User: How can a small helical binder grip a site where greasy side chains sit among charged and polar ones? The target is a bacterial methylated-DNA--[protein]-cysteine S-methyltransferase, and the binder has 66 residues.

Target: MNQKLTFNRRCYRLLSQVPAGRVTTYKALAEALGTKAYRAVGRAMNQNPNPIQVPCHRVVNADGHLGGYAFGLERKQQLLEAEGLEIRSGKIQDFKSKLHPLV

Starting binder: QPLSPEQRQREDEFMSTMIRAVRRLNRLFNRLERSTDPAERAAIQRRMARVQAGMQRAAERYKAQQ

The two are predicted to dock like this:
């Protein structure tokens, strides 16, 4: 319980570094948190109490596919496109150039 | 867990509002990047701040309804 609340807040803090037009991955978030618990990162994204302001829509799969989103993939795509990303067949175009490192 | 019709309507309104706001911010950001006039830049930044404030209020309303 206590560690889970700290884990989610740590996810959201790291994620706040990712600006509009850039993305990160579940893997990169997990690695920055010192864990391989990708499902726990996914749950933190789904439990996000401040959607959009905490940009969980900017977290995608390592291959550039969008993955899941609390409000559905259509809305995830619309948000990312509104931020200037091109998406074709559920995959971010020029994906490697759109990655934002986490520190 | 399936949403009630009321919860779905609130979610749809929230997401529609936020997507429109994000689109507006992106257009303002692109204009800001191309502007070299300090007065124009300040005006764009003020408009972006107003959009962001509206987004925050919409997010707070949505969260209060959960």
């Amino acid at each position: 319980m206590n560690q889970k609340l700290t884990f989610n807040r740590r996810c959201y803090r790291l994620l706040s570094q990712v600006p509009a037009g850039r993305v990160t991955t579940y893997k990169a978030l997990a690695e920055a948190l010192g864990t391989k618990a990708y499902r726990a990162v996914g749950r933190a994204m789904n439990q996000n109490p401040n959607p959009i302001q905490v940009p969980c829509h900017r977290v995608v799969n390592a291959d550039g596919h969008l993955g899941g989103y609390a409000f559905g993939l259509e809305r995830k795509q619309q948000l990312l496109e509104a931020e200037g990303l091109e998406i074709r067949s559920g995959k971010i175009q020029d994906f490697k150039s759109k990655l934002h490192p986490l520190v | 867990q399936p949403l009630s019709p009321e919860q779905r309507q609130r979610e749809d309104e929230f997401m529609s509002t936020m997507i429109r706001a994000v689109r507006r911010l992106n257009r303002l950001f692109n204009r800001l990047e191309r502007s070299t006039d300090p007065a124009e830049r300040a005006a764009i930044q003020r408009r972006m701040a107003r959009v962001q404030a509206g987004m925050q209020r919409a997010a707070e309303r949505y969260k209060a309804q959960q």

Reply: It has to cover nonpolar surface while leaving polar groups water or a partner. The binder starts with its first helix across the site. Its M15 lies against target I52, F71, R75 and L79, flanked by binder F14, M18 and I19, while its D12 forms a salt bridge with target R75. Nothing here is measured in a lab: structures and effects alike are computed.

User: Can the M15->Y variant out-bind the starting design?

Reply: No, it is predicted to fall far short. Tyrosine keeps methionine's partners and adds packing and a hydrogen bond with target Y69. Binder K63 gains a hydrogen bond to target N50, while binder F14 loses target F71. The hydroxyl may be costly to bury, though the contacts alone don't explain the drop.

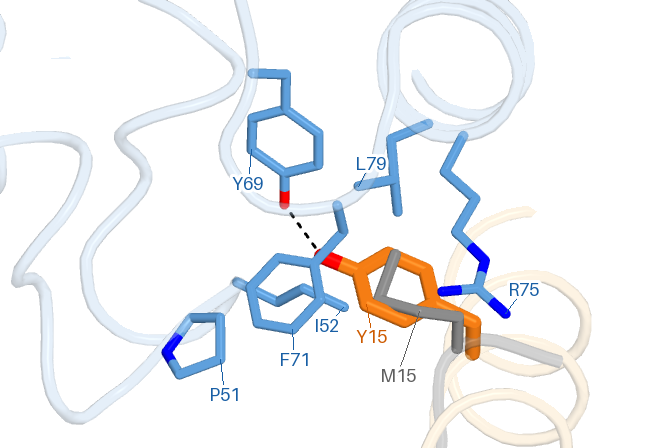
M15->Y beside target I52, Y69, F71, R75 and L79, with the old side chain gray, the new one orange and target residues blue. Throughout, dashed lines are the polar contacts of just the one model drawn; only those that persist from model to model count as bonds in the text.

User: Does combining M15->F, I19->V and P38->G weaken or strengthen binding?

Reply: It weakens predicted binding, so the starting design remains the current lead. F15 reaches target Y69, but the shorter V19 loses target Q78 and keeps only L79. Binder F14 and Y62 both leave target F71. Position 38, in the second helix, has no stable contact either way. This variant alone can't assign the blame.

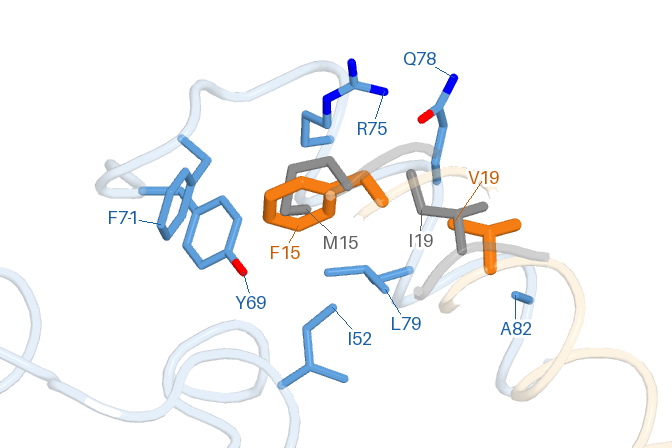
M15->F and I19->V with target I52, Y69, F71, Q78 and L79.

User: If we make E11->L, do we lose affinity?

Reply: Yes, predicted affinity falls sharply. Leucine keeps target F71 and adds R75, binder K63 gains a hydrogen bond to target N50, and binder F14 loses F71. A plausible cost is the removal of negative charge beside the target's positive R75.

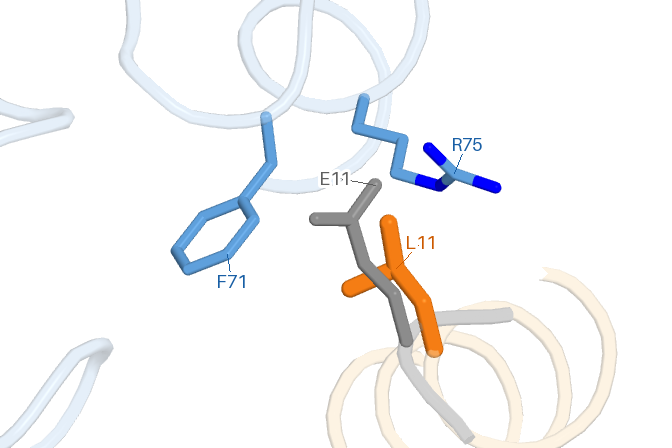
E11->L next to target F71 and R75.

User: Is M15->F alone enhancing, neutral or detrimental for affinity?

Reply: Enhancing, by prediction, and it becomes the current lead. The ring keeps target I52, F71, R75 and L79 and adds Y69. Binder E11 now rests against R75 too, although binder F14 and Y62 give up their packing on F71. Phenylalanine seems to fill this pocket without the burden of tyrosine's hydroxyl. The earlier triple's loss therefore points to I19->V, P38->G or both.

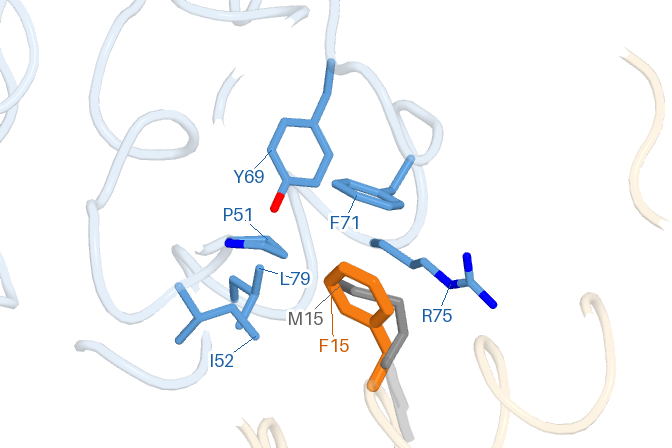
M15->F among target I52, Y69, F71, R75 and L79.

User: Can the A43->D variant out-bind the current lead?

Reply: No, the prediction is a tie, and the swap is not kept. Neither alanine nor aspartate at this second-helix position holds a target contact, so the new charge probably sits too far away to matter.

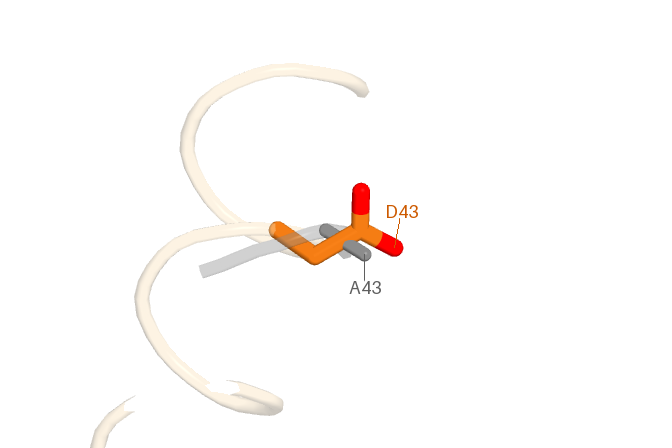
A43->D, with no target residue near enough to draw.

User: Do F14->W, V22->L and R23->K together weaken or strengthen binding?

Reply: Neither; modelled binding is steady, and the lead stands. Tryptophan keeps target P51 and I52 and reaches F71. L22 still meets target A82 and E83, and K23 still meets A82, but binder I19 loses target L79. The swaps may each be mild, or gains and losses may cancel.

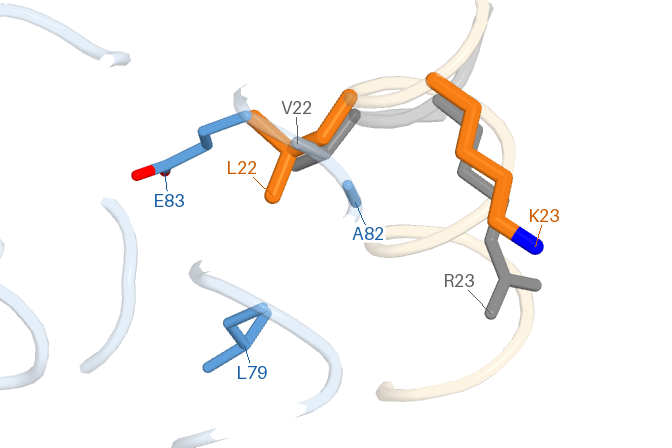
V22->L and R23->K near target L79, A82 and E83.

User: If we make R8->Y, D12->N and F15->L, do we lose affinity?

Reply: Yes, expected affinity drops steeply, and the binder can no longer be placed reliably. In the lead, R8 has no lasting contact, D12 pairs with target R75, and F15 fills the pocket. Losing both the charge and the ring is a reasonable suspect, but there are no trustworthy new contacts to check.

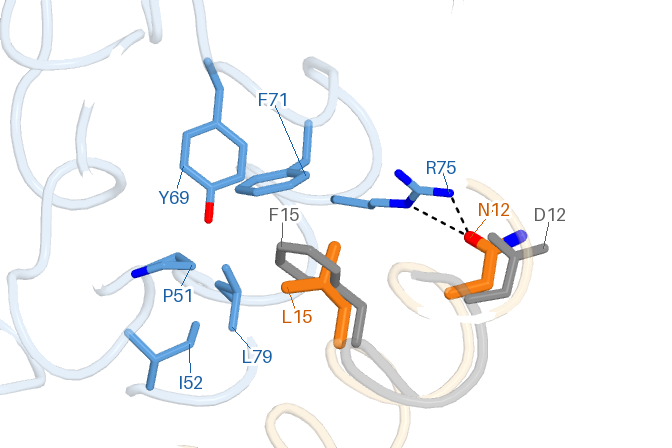
F15->L and D12->N with target I52, Y69, F71, R75 and L79.

User: How would you classify F15->W with R23->D and N26->L: enhancing, neutral or detrimental?

Reply: Strongly detrimental in the prediction, again with an uncertain binding position. Tryptophan may be too bulky for the F15 pocket. Aspartate replaces an arginine that touches target A82, perhaps putting like charges together near target E83, while binder N26 only grazes target A82, E83 and G84 beforehand. No single cause is isolated.

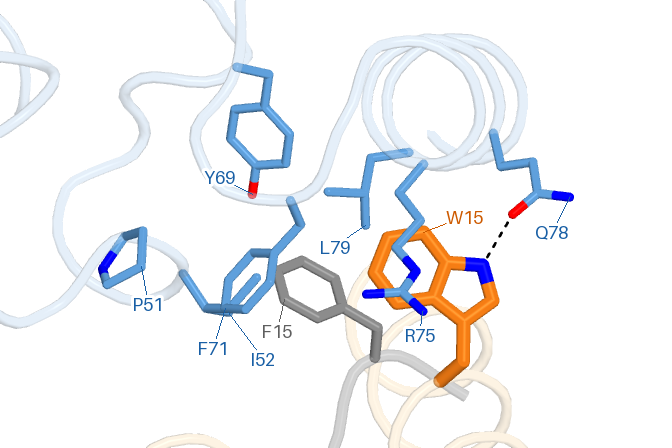
F15->W amid target I52, Y69, F71, R75, Q78 and L79.

User: Can A59->T bind better than the current lead?

Reply: No, its computed binding falls short. Binder A59, in the second helix, sits against target Q53, whereas threonine only brushes N50, P51 and Q53. Its branched, polar side chain probably fits less closely against this loop than a methyl group does.

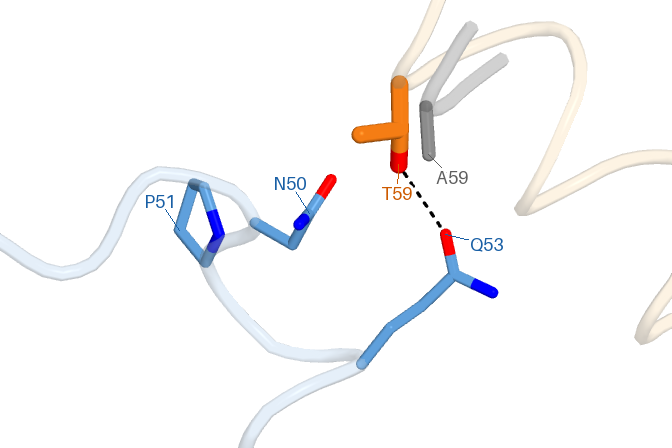
A59->T facing target N50, P51 and Q53.

User: Does M18->Q weaken or strengthen binding to the target?

Reply: Neither; predicted binding holds level, and the lead keeps methionine. Glutamine touches target I52 just as methionine does, though binder Q56 loses its hydrogen bond to target Q53. Position 18 appears to tolerate a polar tip on a side chain of similar length.

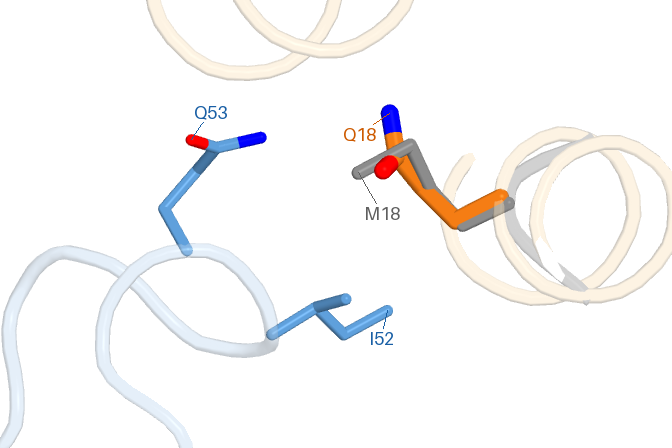
M18->Q beside target I52 and Q53.

User: Do D12->N, R23->Y and Y62->E cost us affinity?

Reply: Yes, modelled affinity falls. The salt bridge from position 12 to target R75 becomes a hydrogen bond, Y23 keeps target A82, and E62 loses tyrosine's faint touch on target P51 and F71. Binder F14 also leaves P51, and binder F15 leaves target Y69. Weaker attraction to R75 could contribute, but the swaps can't be separated.

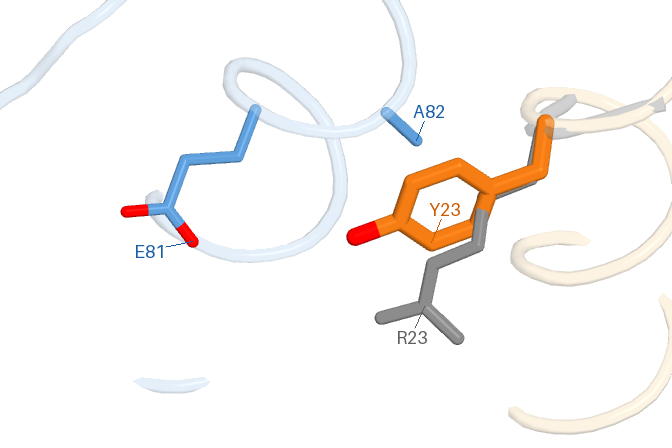
R23->Y near target E81 and A82.

User: Is the set E11->Q, D12->R and F15->M enhancing, neutral or detrimental?

Reply: Detrimental, as computed. The lead's E11 and D12 both form salt bridges with target R75; Q11 retains only target F71, and R12 scarcely reaches R75. Methionine lacks the ring's contacts with target I52 and Y69. Binder F14 loses I52 too, while binder Y62 regains F71. Poorer charge matching and a less filled pocket are both plausible causes.

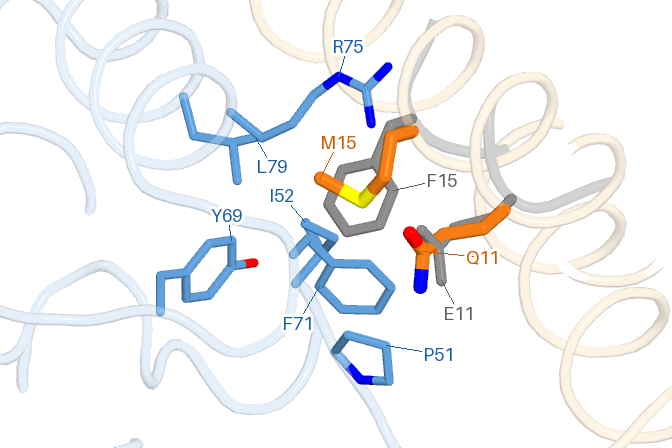
F15->M and E11->Q with target I52, Y69, F71, R75 and L79.

User: Can the F14->I variant out-bind the current lead?

Reply: No, it is predicted to bind far worse, and no dependable arrangement emerges. The lead's F14 lies on target P51 and I52. Isoleucine is also hydrophobic, but shorter and branched near the backbone. Since tryptophan appears here in a variant that ties, this loop may need a broad aromatic face.

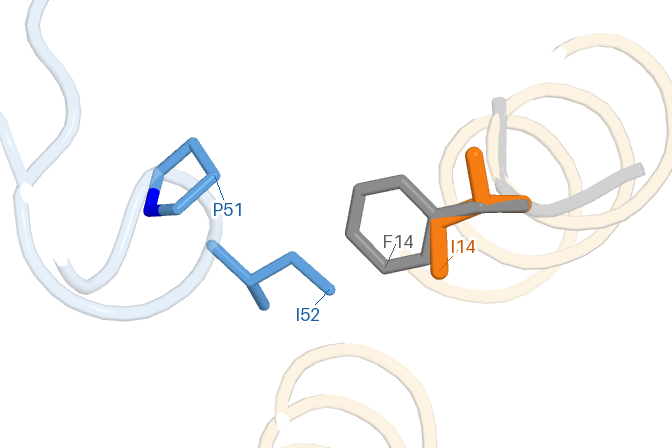
F14->I beside target P51 and I52.

User: Does R23->K alone weaken or strengthen binding?

Reply: Neither; expected binding is about the same, so arginine stays. Both side chains rest against target A82, and lysine preserves the positive charge and long carbon stem, which likely explains the tie.

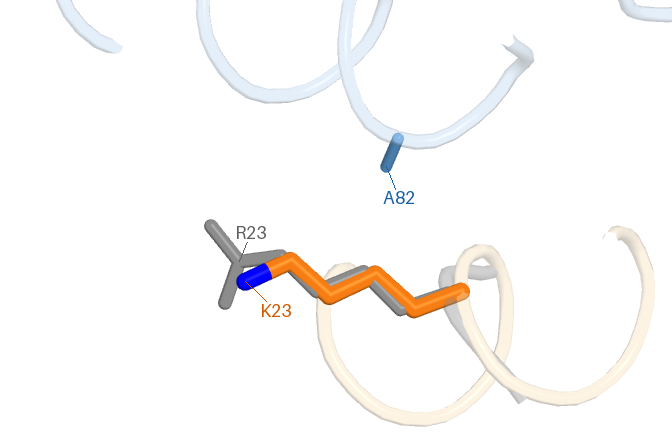
R23->K next to target A82.

User: If we make R23->Y, Q56->G and K63->P, do we lose affinity?

Reply: Yes, the predicted loss is large. Y23 keeps target A82, but G56 gives up glutamine's hydrogen bond to target Q53, and P63 loses lysine's contact with target N50. That hydrogen bond also vanishes in the neutral M18->Q variant, so its loss seems insufficient. Glycine and proline may unsettle the second helix, though neither is tested alone.

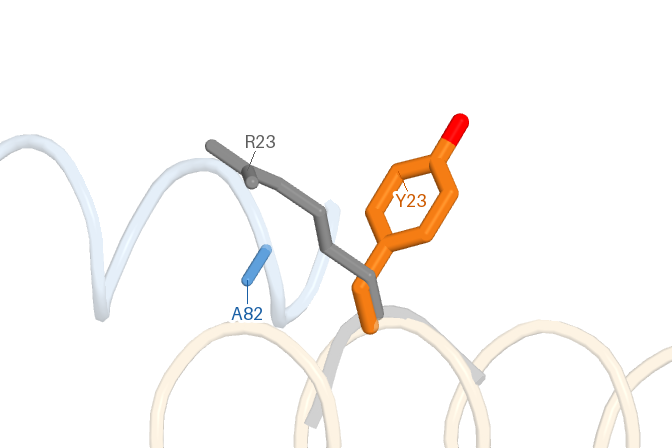
R23->Y beside target A82.

User: How do M18->Q, V22->L and F29->R together affect affinity: enhancing, neutral or detrimental?

Reply: Enhancing, in the prediction, and all three are carried forward. Q18 keeps target I52, and L22 keeps target A82 and E83. R29 lightly touches target A20 and E83, where phenylalanine has no stable contact. Binder F14 loses target P51, and binder Q56 loses its hydrogen bond to target Q53.

Leucine may cover more surface, and arginine may be drawn toward E83's negative charge. However, M18->Q ties alone, V22->L otherwise appears only in a tied combination, and F29->R is never isolated, so the credit belongs to the set.

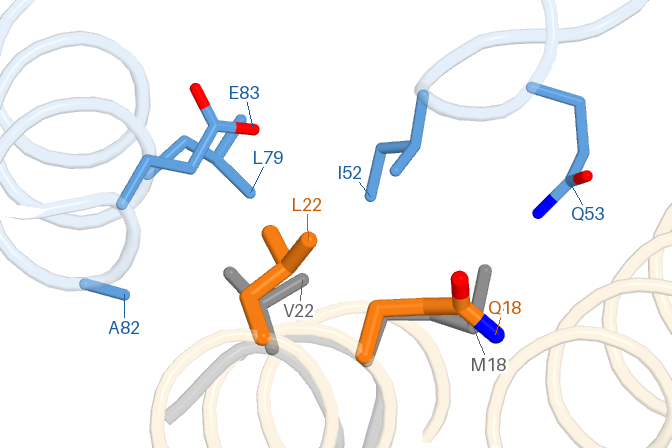
V22->L and M18->Q with target I52, Q53, L79, A82 and E83.

User: Which design is best overall?

Reply: The one carrying M15->F, M18->Q, V22->L and F29->R. It is predicted to bind better than the start, with a confidently modelled interface.

Final binder: QPLSPEQRQREDEFFSTQIRALRRLNRLRNRLERSTDPAERAAIQRRMARVQAGMQRAAERYKAQQ

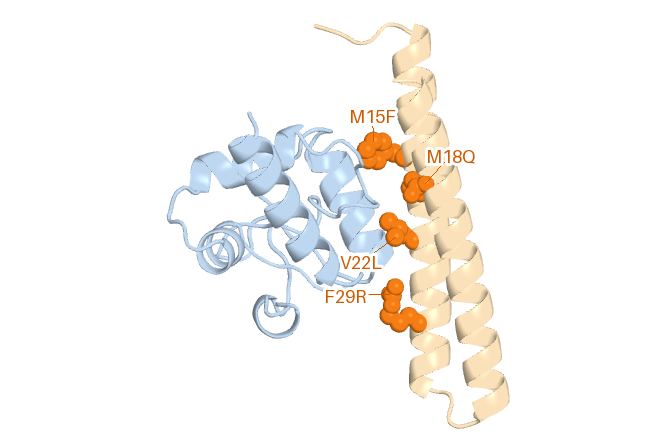
The whole final complex, with the target pale blue, the binder pale orange and side chains that differ from the start as orange spheres.

User: What does this target want from a binder?

Reply: The predictions favor phenylalanine at binder position 15, in the pocket formed by target I52, Y69, F71, R75 and L79. Methionine does less well there, and tyrosine much worse. They also favor an aromatic residue at 14 against target I52, and acidic residues at 11 and 12 beside target R75, although the evidence for 12 comes only from combined swaps.

Farther along, binder I19 covers target Q78 and L79, binder L22 meets target A82 and E83, and binder N26 rests on E83, with R29 nearby. Position 18 accepts methionine or glutamine, and 23 accepts arginine or lysine. On the second helix, Q56 and a small A59 lie against target Q53.

The predictions argue against leucine at 11, isoleucine at 14 and threonine at 59. Less directly, they discourage leucine or tryptophan at 15, a shorter side chain at 19, and glycine or proline where the second helix meets the target.